# Mutating an antibody Fv against a SPOR domain

The site posed a problem of mixed chemistry: arginines lay among acidic, polar and hydrophobic side chains, so a group suited to one residue could be at odds with its neighbour. The target was a SPOR domain-containing protein from Rhodobacterales. All structures and binding changes were predicted by computer, and none was measured at the bench.

Target sequence: PQTSSLDRPYIQIGIFSVEANANRTAQMMRDADLSPIVHEQSSSGRTFWRVVIGPAQTSAERNRMRETVRGLGFTDAYFVTN

Starting Fv: VH: DVQLQESGPSLVKPSQTLSLTCSVTGDSIIYNGASWIRKFPGNRLEYMGYVDDDGDTDYNPSLKSRISITRDTSKNQYYLDLNSVTTEDTATYYCANPLFTYWGQGTLVTVSA VL: DIVLTQSPATLSVTPGNSVSLSCRASQSIGSYLHWYQQKSHESPRLLIKYASTRESGIPSRFRGRGRGTRFRLSINSVETEDFGMYFCQQDSDDVETFGGGTKLEIK

A model of the two together, with the target as the first chain:
């Protein structure tokens, strides 16, 4: 697996309460040649799915990935550590 | 619908730890991250750090040795601790979402002997 | 850190006139420049994201433009509610930074 010198090498696309919506979103990312990861998480008795892309190796790469994601309509995407 | 409200002491003595709370209403913090930003006298703004929805943190390198950002998902709150404060830490402190699209009201903290 | 330099520091204008505020970055930040308004005793309010996209609810008299290192915020036909501080902010890298601000005040 690649490692990154960036502090926040992933971009969070969204958090979903329905797994099918997270998987559909991940497929949109793959179709755009991005590397999605779907994290299943539980907190306070609730299960949800967090979709991220990455890791990016450089700030320039991360910004290009963010541009692609914004073009797909995910304008609330932001940088995360994992 | 999401609202953020900072709270904590308005006066802190030098060398002590500044501790602030950000209370969140309108959504659960398990779905969100948060940033802390401060505004100095003279209107300079400084990003301090970030905690994600997973509890992982990233801090401004200028503060990394003395800052801690935490959260309590059962209380729906974020916390800021800033150690070893000096008068130069006097500022209005804000919590905000990661994209800075919504901010709390801010709380003024004065560091004075 | 990427330094954002705003100019002028203070801008005096009569309501009805138009103004342009400048923000310059110490290195290229693409379009990752955002504009905020902060009125007295209020928290910052996002006006423009990604250099040119108005946030929902922001009047069309506010317009942003720029790319790379040079950015401008224009306010066409300034209204009395527009007076206050304006900040630019970048999130191109891991350490977000803000400009020093431009105070828009009544002439």
């Amino acid at each position: 697996p690649q490692t990154s010198s960036l502090d926040r090498p992933y971009i969070q696309i969204g958090i979903f309460s329905v797994e099918a919506n997270a998987n559909r979103t991940a497929q949109m990312m793959r179709d755009a040649d991005l590397s999605p990861i779907v994290h299943e998480q539980s907190s306070s008795g609730r299960t949800f799915w967090r979709v991220v892309i990455g890791p990016a190796q450089t700030s320039a790469e991360r910004n290009r990935m963010r541009e692609t994601v914004r073009g797909l309509g995910f304008t609330d995407a932001y940088f995360v550590t994992n | 619908d999401v609202q953020l409200q900072e709270s904590g002491p308005s006066l802190v003595k030098p060398s002590q730890t500044l501790s602030l709370t950000c209370s969140v209403t309108g959504d659960s913090i398990i779905y969100n991250g948060a940033s802390w930003i401060r505004k100095f006298p003279g209107n300079r703004l400084e990003y301090m750090g970030y905690v994600d929805d997973d509890g992982d943190t990233d801090y401004n390198p200028s503060l990394k040795s003395r800052i801690s950002i935490t959260r309590d998902t059962s209380k729906n709150q974020y916390y800021l601790d800033l150690n070893s404060v000096t008068t130069e830490d006097t500022a209005t402190y804000y919590c905000a979402n990661p994209l800075f699209t919504y901010w709390g009201q801010g709380t003024l903290v004065t560091v004075s002997a | 850190d990427i330094v954002l330099t705003q100019s002028p520091a203070t801008l005096s204008v009569t309501p009805g006139n138009s103004v342009s505020l400048s923000c310059r970055a110490s290195q290229s930040i693409g379009s990752y420049l955002h504009w905020y308004q902060q009125k007295s005793h209020e928290s910052p309010r996002l006006l423009i994201k990604y250099a040119s996209t108005r946030e929902s609810g922001i009047p069309s008299r506010f317009r942003g433009r720029g790319r790379g290192t040079r950015f401008r915020l224009s306010i066409n036909s300034v209204e009395t509610e527009d007076f206050g501080m304006y900040f630019c902010q970048q999130d191109s890298d891991d350490v977000e930074t803000f400009g020093g601000g431009t105070k828009l005040e009544i002439k």

Binder residues are marked heavy or light and numbered sequentially along each chain; all others belong to the target. Each variant was built on the template, the best design up to that point.

## Variant 1: heavy Asp58Tyr

Heavy Asp58, in CDR-H2, formed a salt bridge with target Arg8 but sat close to the negative Asp7. Introduced into the starting design, Asp58Tyr produced a predicted gain in binding. The ring rested against both residues, and relief of repulsion probably outweighed the lost bridge. This became the template.

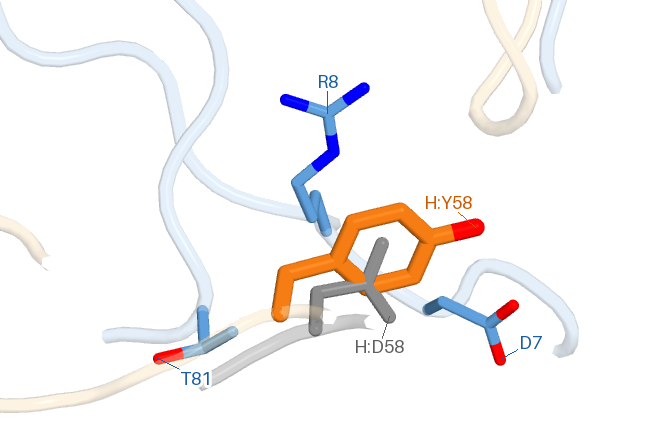
Heavy Asp58Tyr beside target Asp7, Arg8 and Thr81, with the old side chain gray, the new one orange and target residues blue. Here and below, any dashes link polar atoms that lie close in one sampled model; the text counts only contacts that most of the models share.

## Variant 2: heavy Asp53Leu

Heavy Asp53, also in CDR-H2, hydrogen-bonded to target Gln12 and Gln41 and touched Ile15. Asp53Leu was expected to leave affinity intact. Leucine lay against Ile15 and Arg50, apparently an even trade of polar for nonpolar contact. The template stayed.

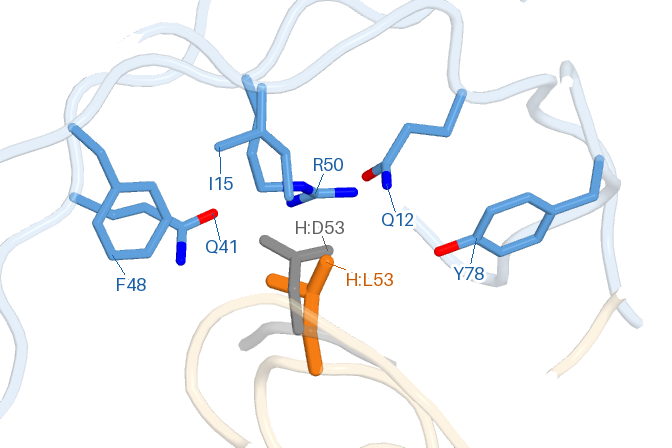
Heavy Asp53Leu among target Gln12, Ile15, Gln41 and Arg50.

## Variant 3: heavy Asp53Leu + light Tyr32Glu

The same heavy mutation was paired with one in CDR-L1, where light Tyr32 lay along target helix residues Asn63, Arg66 and Glu67. The modelled interface bound better. Light Glu32 kept contact with Asn63 and formed a salt bridge with Arg66. Since the leucine alone had been neutral, the gain pointed to the light mutation, at least in this pairing; a flexible polar chain may suit Arg66 better than a ring. Both were carried forward.

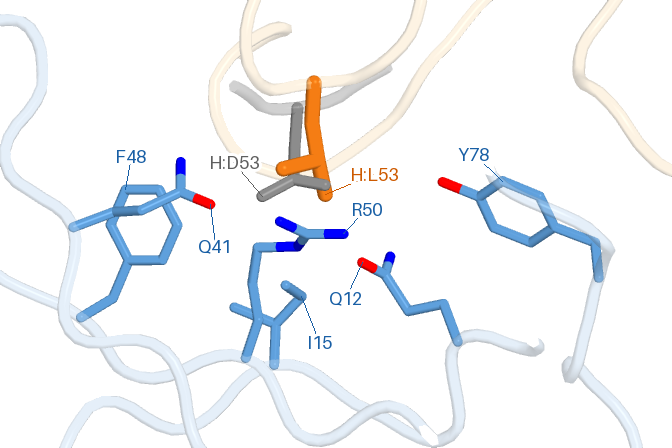
Heavy Asp53Leu with target Ile15, Phe48 and Arg50.

## Variant 4: heavy Asp54Leu + heavy Tyr58Ser

Heavy Asp54 only grazed target Gln41, Arg50 and Asn82, while heavy Tyr58 covered Asp7 and Arg8. In predicted binding, the pair was neither a gain nor a loss. Heavy Leu54 met Gln41 and Arg50, and heavy Ser58 hydrogen-bonded to Asp7, suggesting that a ring was not essential there. Neither was kept.

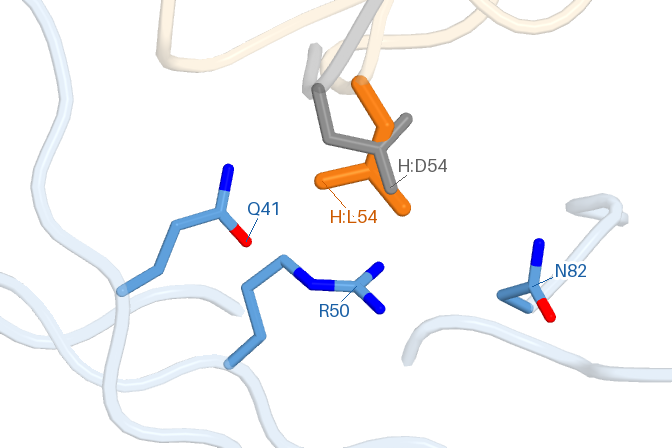
Heavy Asp54Leu near target Gln41, Arg50 and Asn82.

## Variant 5: heavy Tyr50Trp + heavy Leu53Asp + heavy Leu99Tyr

Heavy Tyr50 touched target Arg8, heavy Leu53 touched Ile15 and Arg50, and heavy Leu99 in CDR-H3 touched Asp76 and Tyr78. Computed affinity turned out far lower. The contacts gave little explanation: both larger rings kept the old partners, and heavy Asp53 bridged to Arg50. Crowding was possible, but no mutation was isolated.

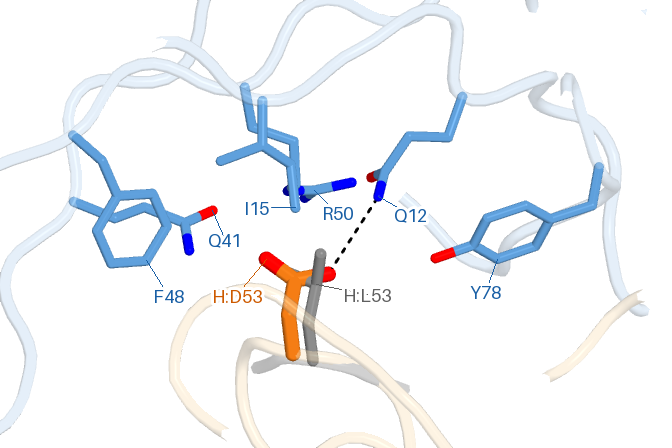
Heavy Leu53Asp facing target Ile15 and Arg50.

## Variant 6: heavy Ile30Val + light Asp91Glu

Heavy Ile30, in CDR-H1, rested on target Ser43, Arg46 and Phe48, and light Asp91, in CDR-L3, paired with Arg66. Together the mutations produced a predicted loss in binding. Valine no longer reached Arg46, while the longer glutamate kept its salt bridge. Reduced packing or a strained ion pair could have been responsible.

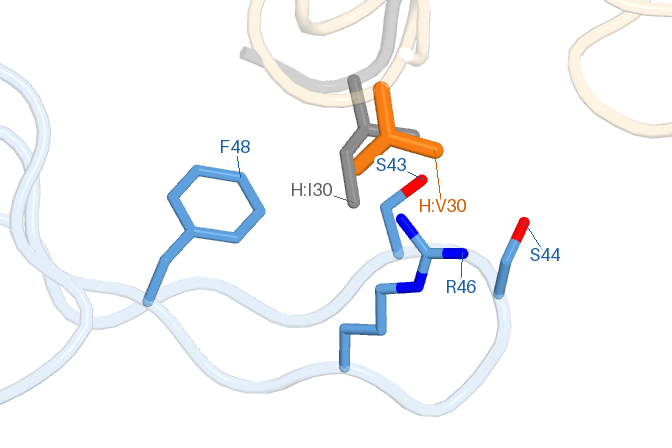
Heavy Ile30Val beside target Ser43, Arg46 and Phe48.

## Variant 7: heavy Tyr50His

Heavy Tyr50, in CDR-H2, leaned on target Arg8. Tyr50His was expected to leave affinity essentially as it was. The smaller ring made the same contact, so the tyrosine hydroxyl seemed dispensable. The template stayed.

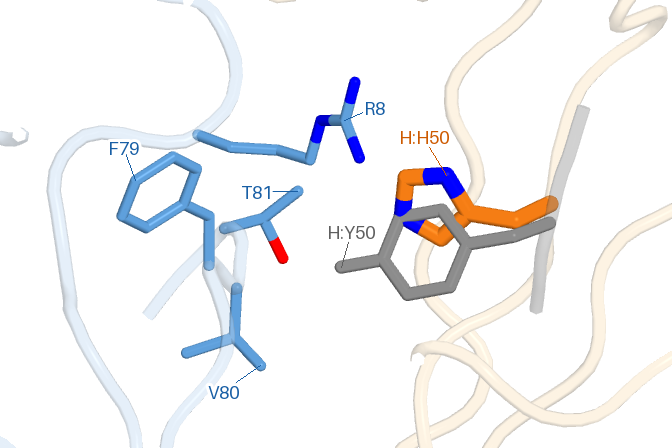
Heavy Tyr50His next to target Arg8, Phe79 and Val80.

## Variant 8: heavy Leu53Gln + heavy Pro98Tyr + light Glu32Asn

Heavy Leu53 contacted target Ile15 and Arg50, heavy Pro98 contacted Tyr78, and light Glu32 bridged to Arg66. The modelled interface bound worse. Heavy Gln53 hydrogen-bonded to Gln12 but left Ile15, heavy Tyr98 bonded to Arg8 and the Phe79 backbone, and light Asn32 bonded to Arg66 but left Asn63. The new hydrogen bonds perhaps failed to repay the lost packing.

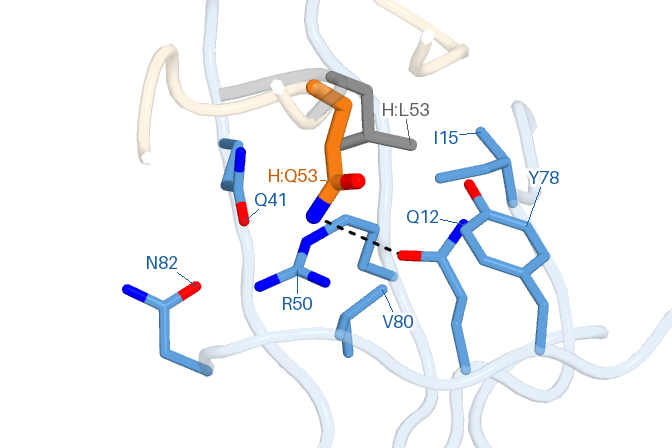
Heavy Leu53Gln among target Gln12, Ile15 and Arg50.

## Variant 9: heavy Tyr50Asp + heavy Pro98Val + light Gly30Ser

Heavy Tyr50 lay against target Arg8 and heavy Pro98 against Tyr78; light Gly30 had no stable partner. In predicted binding, the set was an improvement over the template. Heavy Asp50 formed a salt bridge with Arg8, heavy Val98 retained Tyr78, and light Ser30 hydrogen-bonded to Asn63. Elsewhere, heavy Leu53 reached Phe48 and light Glu32 reached Arg70. Better polar pairing plausibly helped, though the credit could not be divided. All three entered the template.

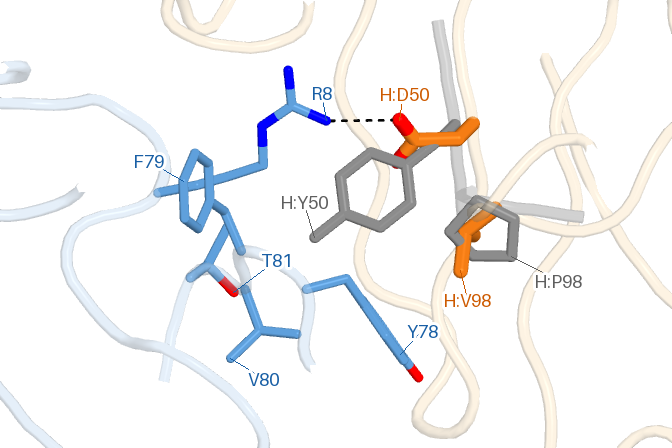
Heavy Tyr50Asp + heavy Pro98Val with target Arg8 and Tyr78.

## Variant 10: heavy Leu53Gln + light Tyr50Glu

Heavy Leu53 sat against target Ile15, Phe48 and Arg50, and light Tyr50, in CDR-L2, against Arg66 and Arg70. Computed affinity turned out lower. Glutamine bonded to Gln12 and Tyr78 but lost Phe48; glutamate bridged to Arg70 but lost Arg66. Either loss of packing might have outweighed the polar gains.

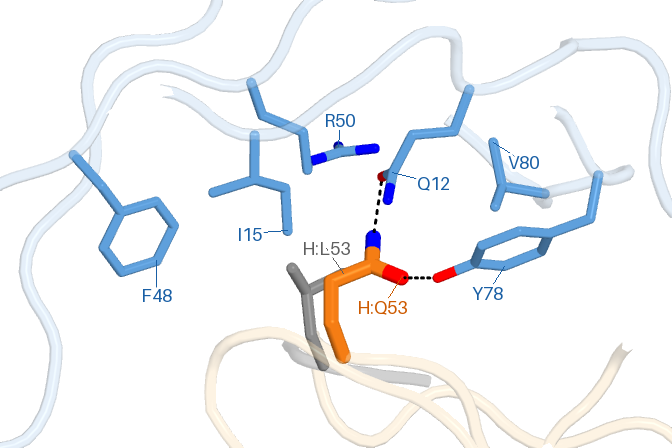
Heavy Leu53Gln near target Gln12, Phe48 and Tyr78.

## Variant 11: heavy Leu53Phe + heavy Tyr58Arg + light Ser92Gln

Heavy Leu53 touched target Ile15, Phe48 and Arg50, heavy Tyr58 touched Asp7 and Arg8, and light Ser92 bonded to Arg62 and Asn63. The mutations produced a large predicted loss in binding. Light Gln92 preserved those bonds, but heavy Phe53 retained only Arg50, and heavy Arg58 brought positive charge close to Arg8. Poor fit and repulsion were both plausible causes.

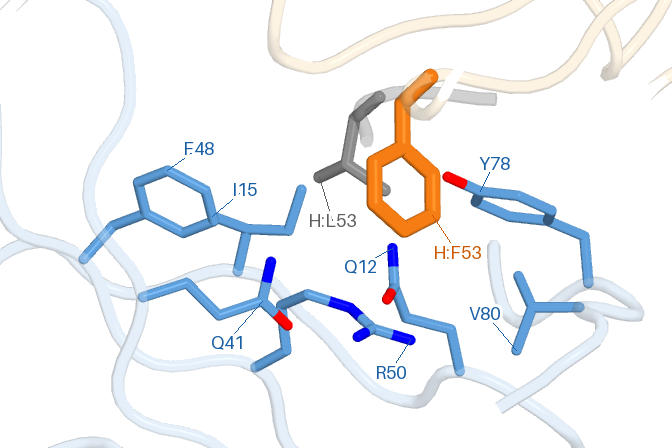
Heavy Leu53Phe with target Ile15, Phe48 and Arg50.

## Variant 12: light Glu32Gln

Light Glu32 touched target Asn63 and formed salt bridges with Arg66 and Arg70. Glu32Gln was expected to leave affinity intact. Glutamine kept Asn63 and hydrogen-bonded to Arg66, suggesting that reach and polarity mattered more here than charge. The template kept glutamate.

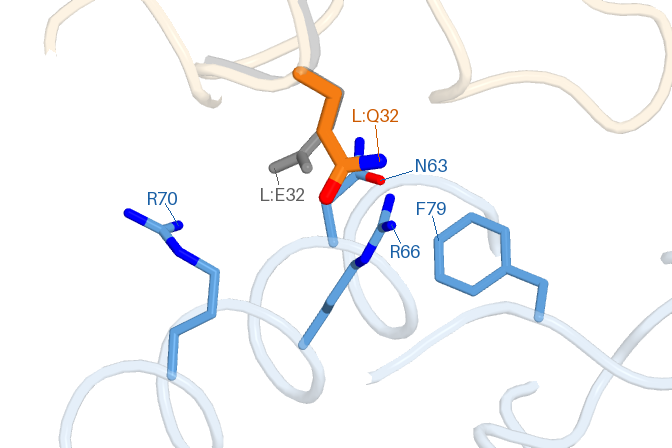
Light Glu32Gln beside target Asn63, Arg66 and Arg70.

## Variant 13: heavy Asp50Tyr + light Asp94Gln

Heavy Asp50 paired with target Arg8. Light Asp94, in CDR-L3, bridged to Arg8 and Arg62 and bonded to the backbone of Asp7 and Arg8. The modelled interface bound far worse. Tyrosine still touched Arg8 and glutamine shifted toward Ser5 and Leu6, but both positions lost their salt bridges. Dismantling that network was the likely cost, although light Glu96 picked up Arg8.

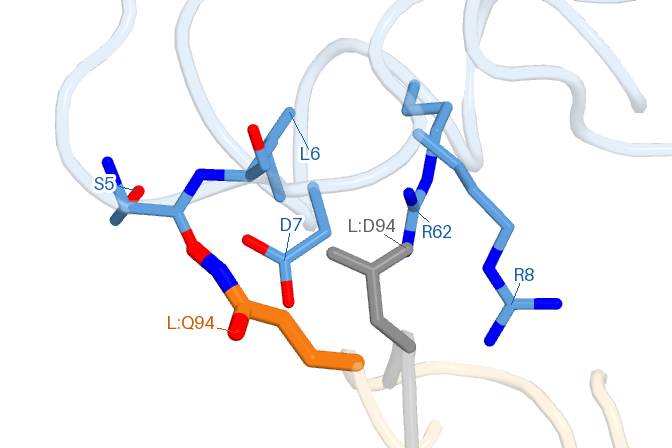
Light Asp94Gln among target Ser5, Leu6, Asp7, Arg8 and Arg62.

## Variant 14: light Ile29Ala + light Glu32Asp + light Asp91Tyr

Light Ile29 only brushed target Asn63, light Glu32 spanned Asn63, Arg66 and Arg70, and light Asp91 paired with Arg66. In predicted binding, the set was a large step backward. Alanine made no lasting contact, the shorter aspartate held only Arg66, and tyrosine lay on Arg66 without a salt bridge. Weaker pairing with the helix or a loosened CDR-L1 could have contributed.

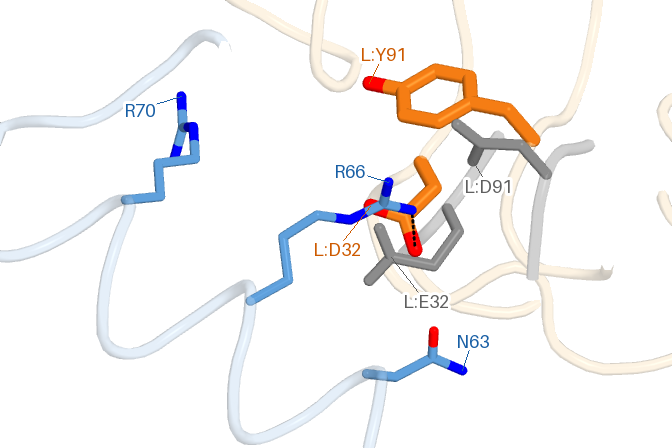
Light Glu32Asp + light Asp91Tyr facing target Asn63, Arg66 and Arg70.

## Variant 15: heavy Asp56Ser + heavy Tyr58Leu + light Ser31Asp

Heavy Asp56 hydrogen-bonded to target Thr81 and Asn82, heavy Tyr58 covered Asp7 and Arg8, and light Ser31 was marginally in contact with Arg70. Computed affinity turned out unchanged. Serine lost both bonds, leucine still covered Asp7 and Arg8, and light Asp31 bridged to Arg70 while approaching the negative Glu67. These effects may have cancelled, and none of the mutations was kept.

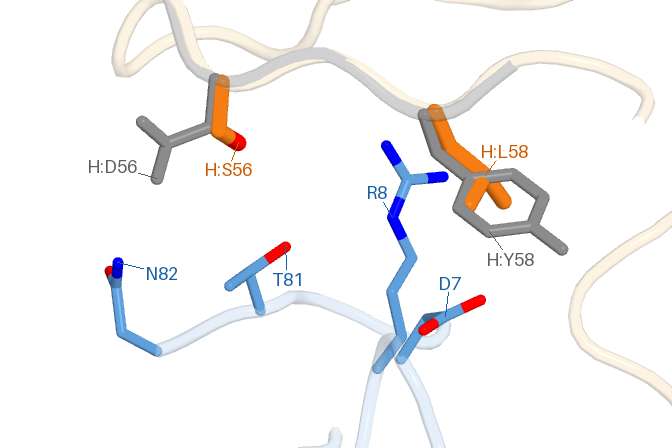
Heavy Tyr58Leu + heavy Asp56Ser with target Asp7, Arg8, Thr81 and Asn82.

## Variant 16: heavy Tyr58Asp

Heavy Tyr58 hydrogen-bonded to target Asp7 and rested on both Asp7 and Arg8. Restoring aspartate produced a predicted loss in binding. The Arg8 salt bridge returned, but so did the like charge beside Asp7, supporting the reading of variant 1.

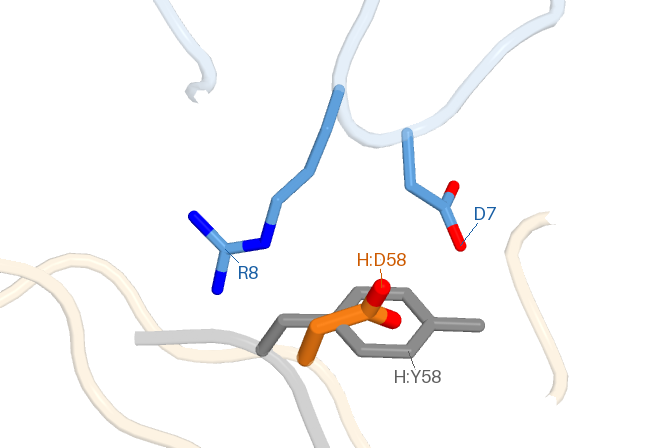
Heavy Tyr58Asp beside target Asp7 and Arg8.

## The final design

Variant 9 was the best overall, with a confidently modelled interface and far better predicted binding than the start. It carried heavy Tyr50Asp + heavy Asp53Leu + heavy Asp58Tyr + heavy Pro98Val + light Gly30Ser + light Tyr32Glu.

Final Fv: VH: DVQLQESGPSLVKPSQTLSLTCSVTGDSIIYNGASWIRKFPGNRLEYMGDVDLDGDTYYNPSLKSRISITRDTSKNQYYLDLNSVTTEDTATYYCANVLFTYWGQGTLVTVSA VL: DIVLTQSPATLSVTPGNSVSLSCRASQSISSELHWYQQKSHESPRLLIKYASTRESGIPSRFRGRGRGTRFRLSINSVETEDFGMYFCQQDSDDVETFGGGTKLEIK

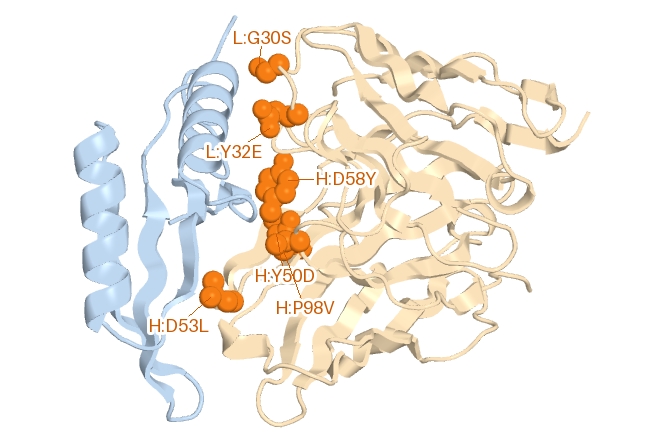
The final complex, with the target pale blue, the binder pale orange and side chains that differ from the start as orange spheres.

## What the target wanted

The predictions favored acids at heavy 50 and light 94, around target Arg8 and Arg62, and aspartate at light 91 against Arg66. Light 32 suited glutamate or glutamine, long enough to span Asn63 and Arg66. Heavy 58, facing the opposite charges of Asp7 and Arg8, was best left uncharged, with tyrosine the best-supported choice.

The favored design also kept packing from heavy Ile30 on Ser43 and Arg46, heavy Leu53 on Ile15 and Phe48, heavy Val98 on Tyr78, and light Tyr50 on Arg66 and Arg70. Most of these preferences came from combined mutations and remained tentative.

The predictions argued against charge at heavy 58, stripping acids from the Arg8 network, and combinations that put larger rings at heavy 50, 53, 98 or 99 or light 91. An added salt bridge or hydrogen bond was no guarantee of better modelled binding when it cost packing or brought like charges together.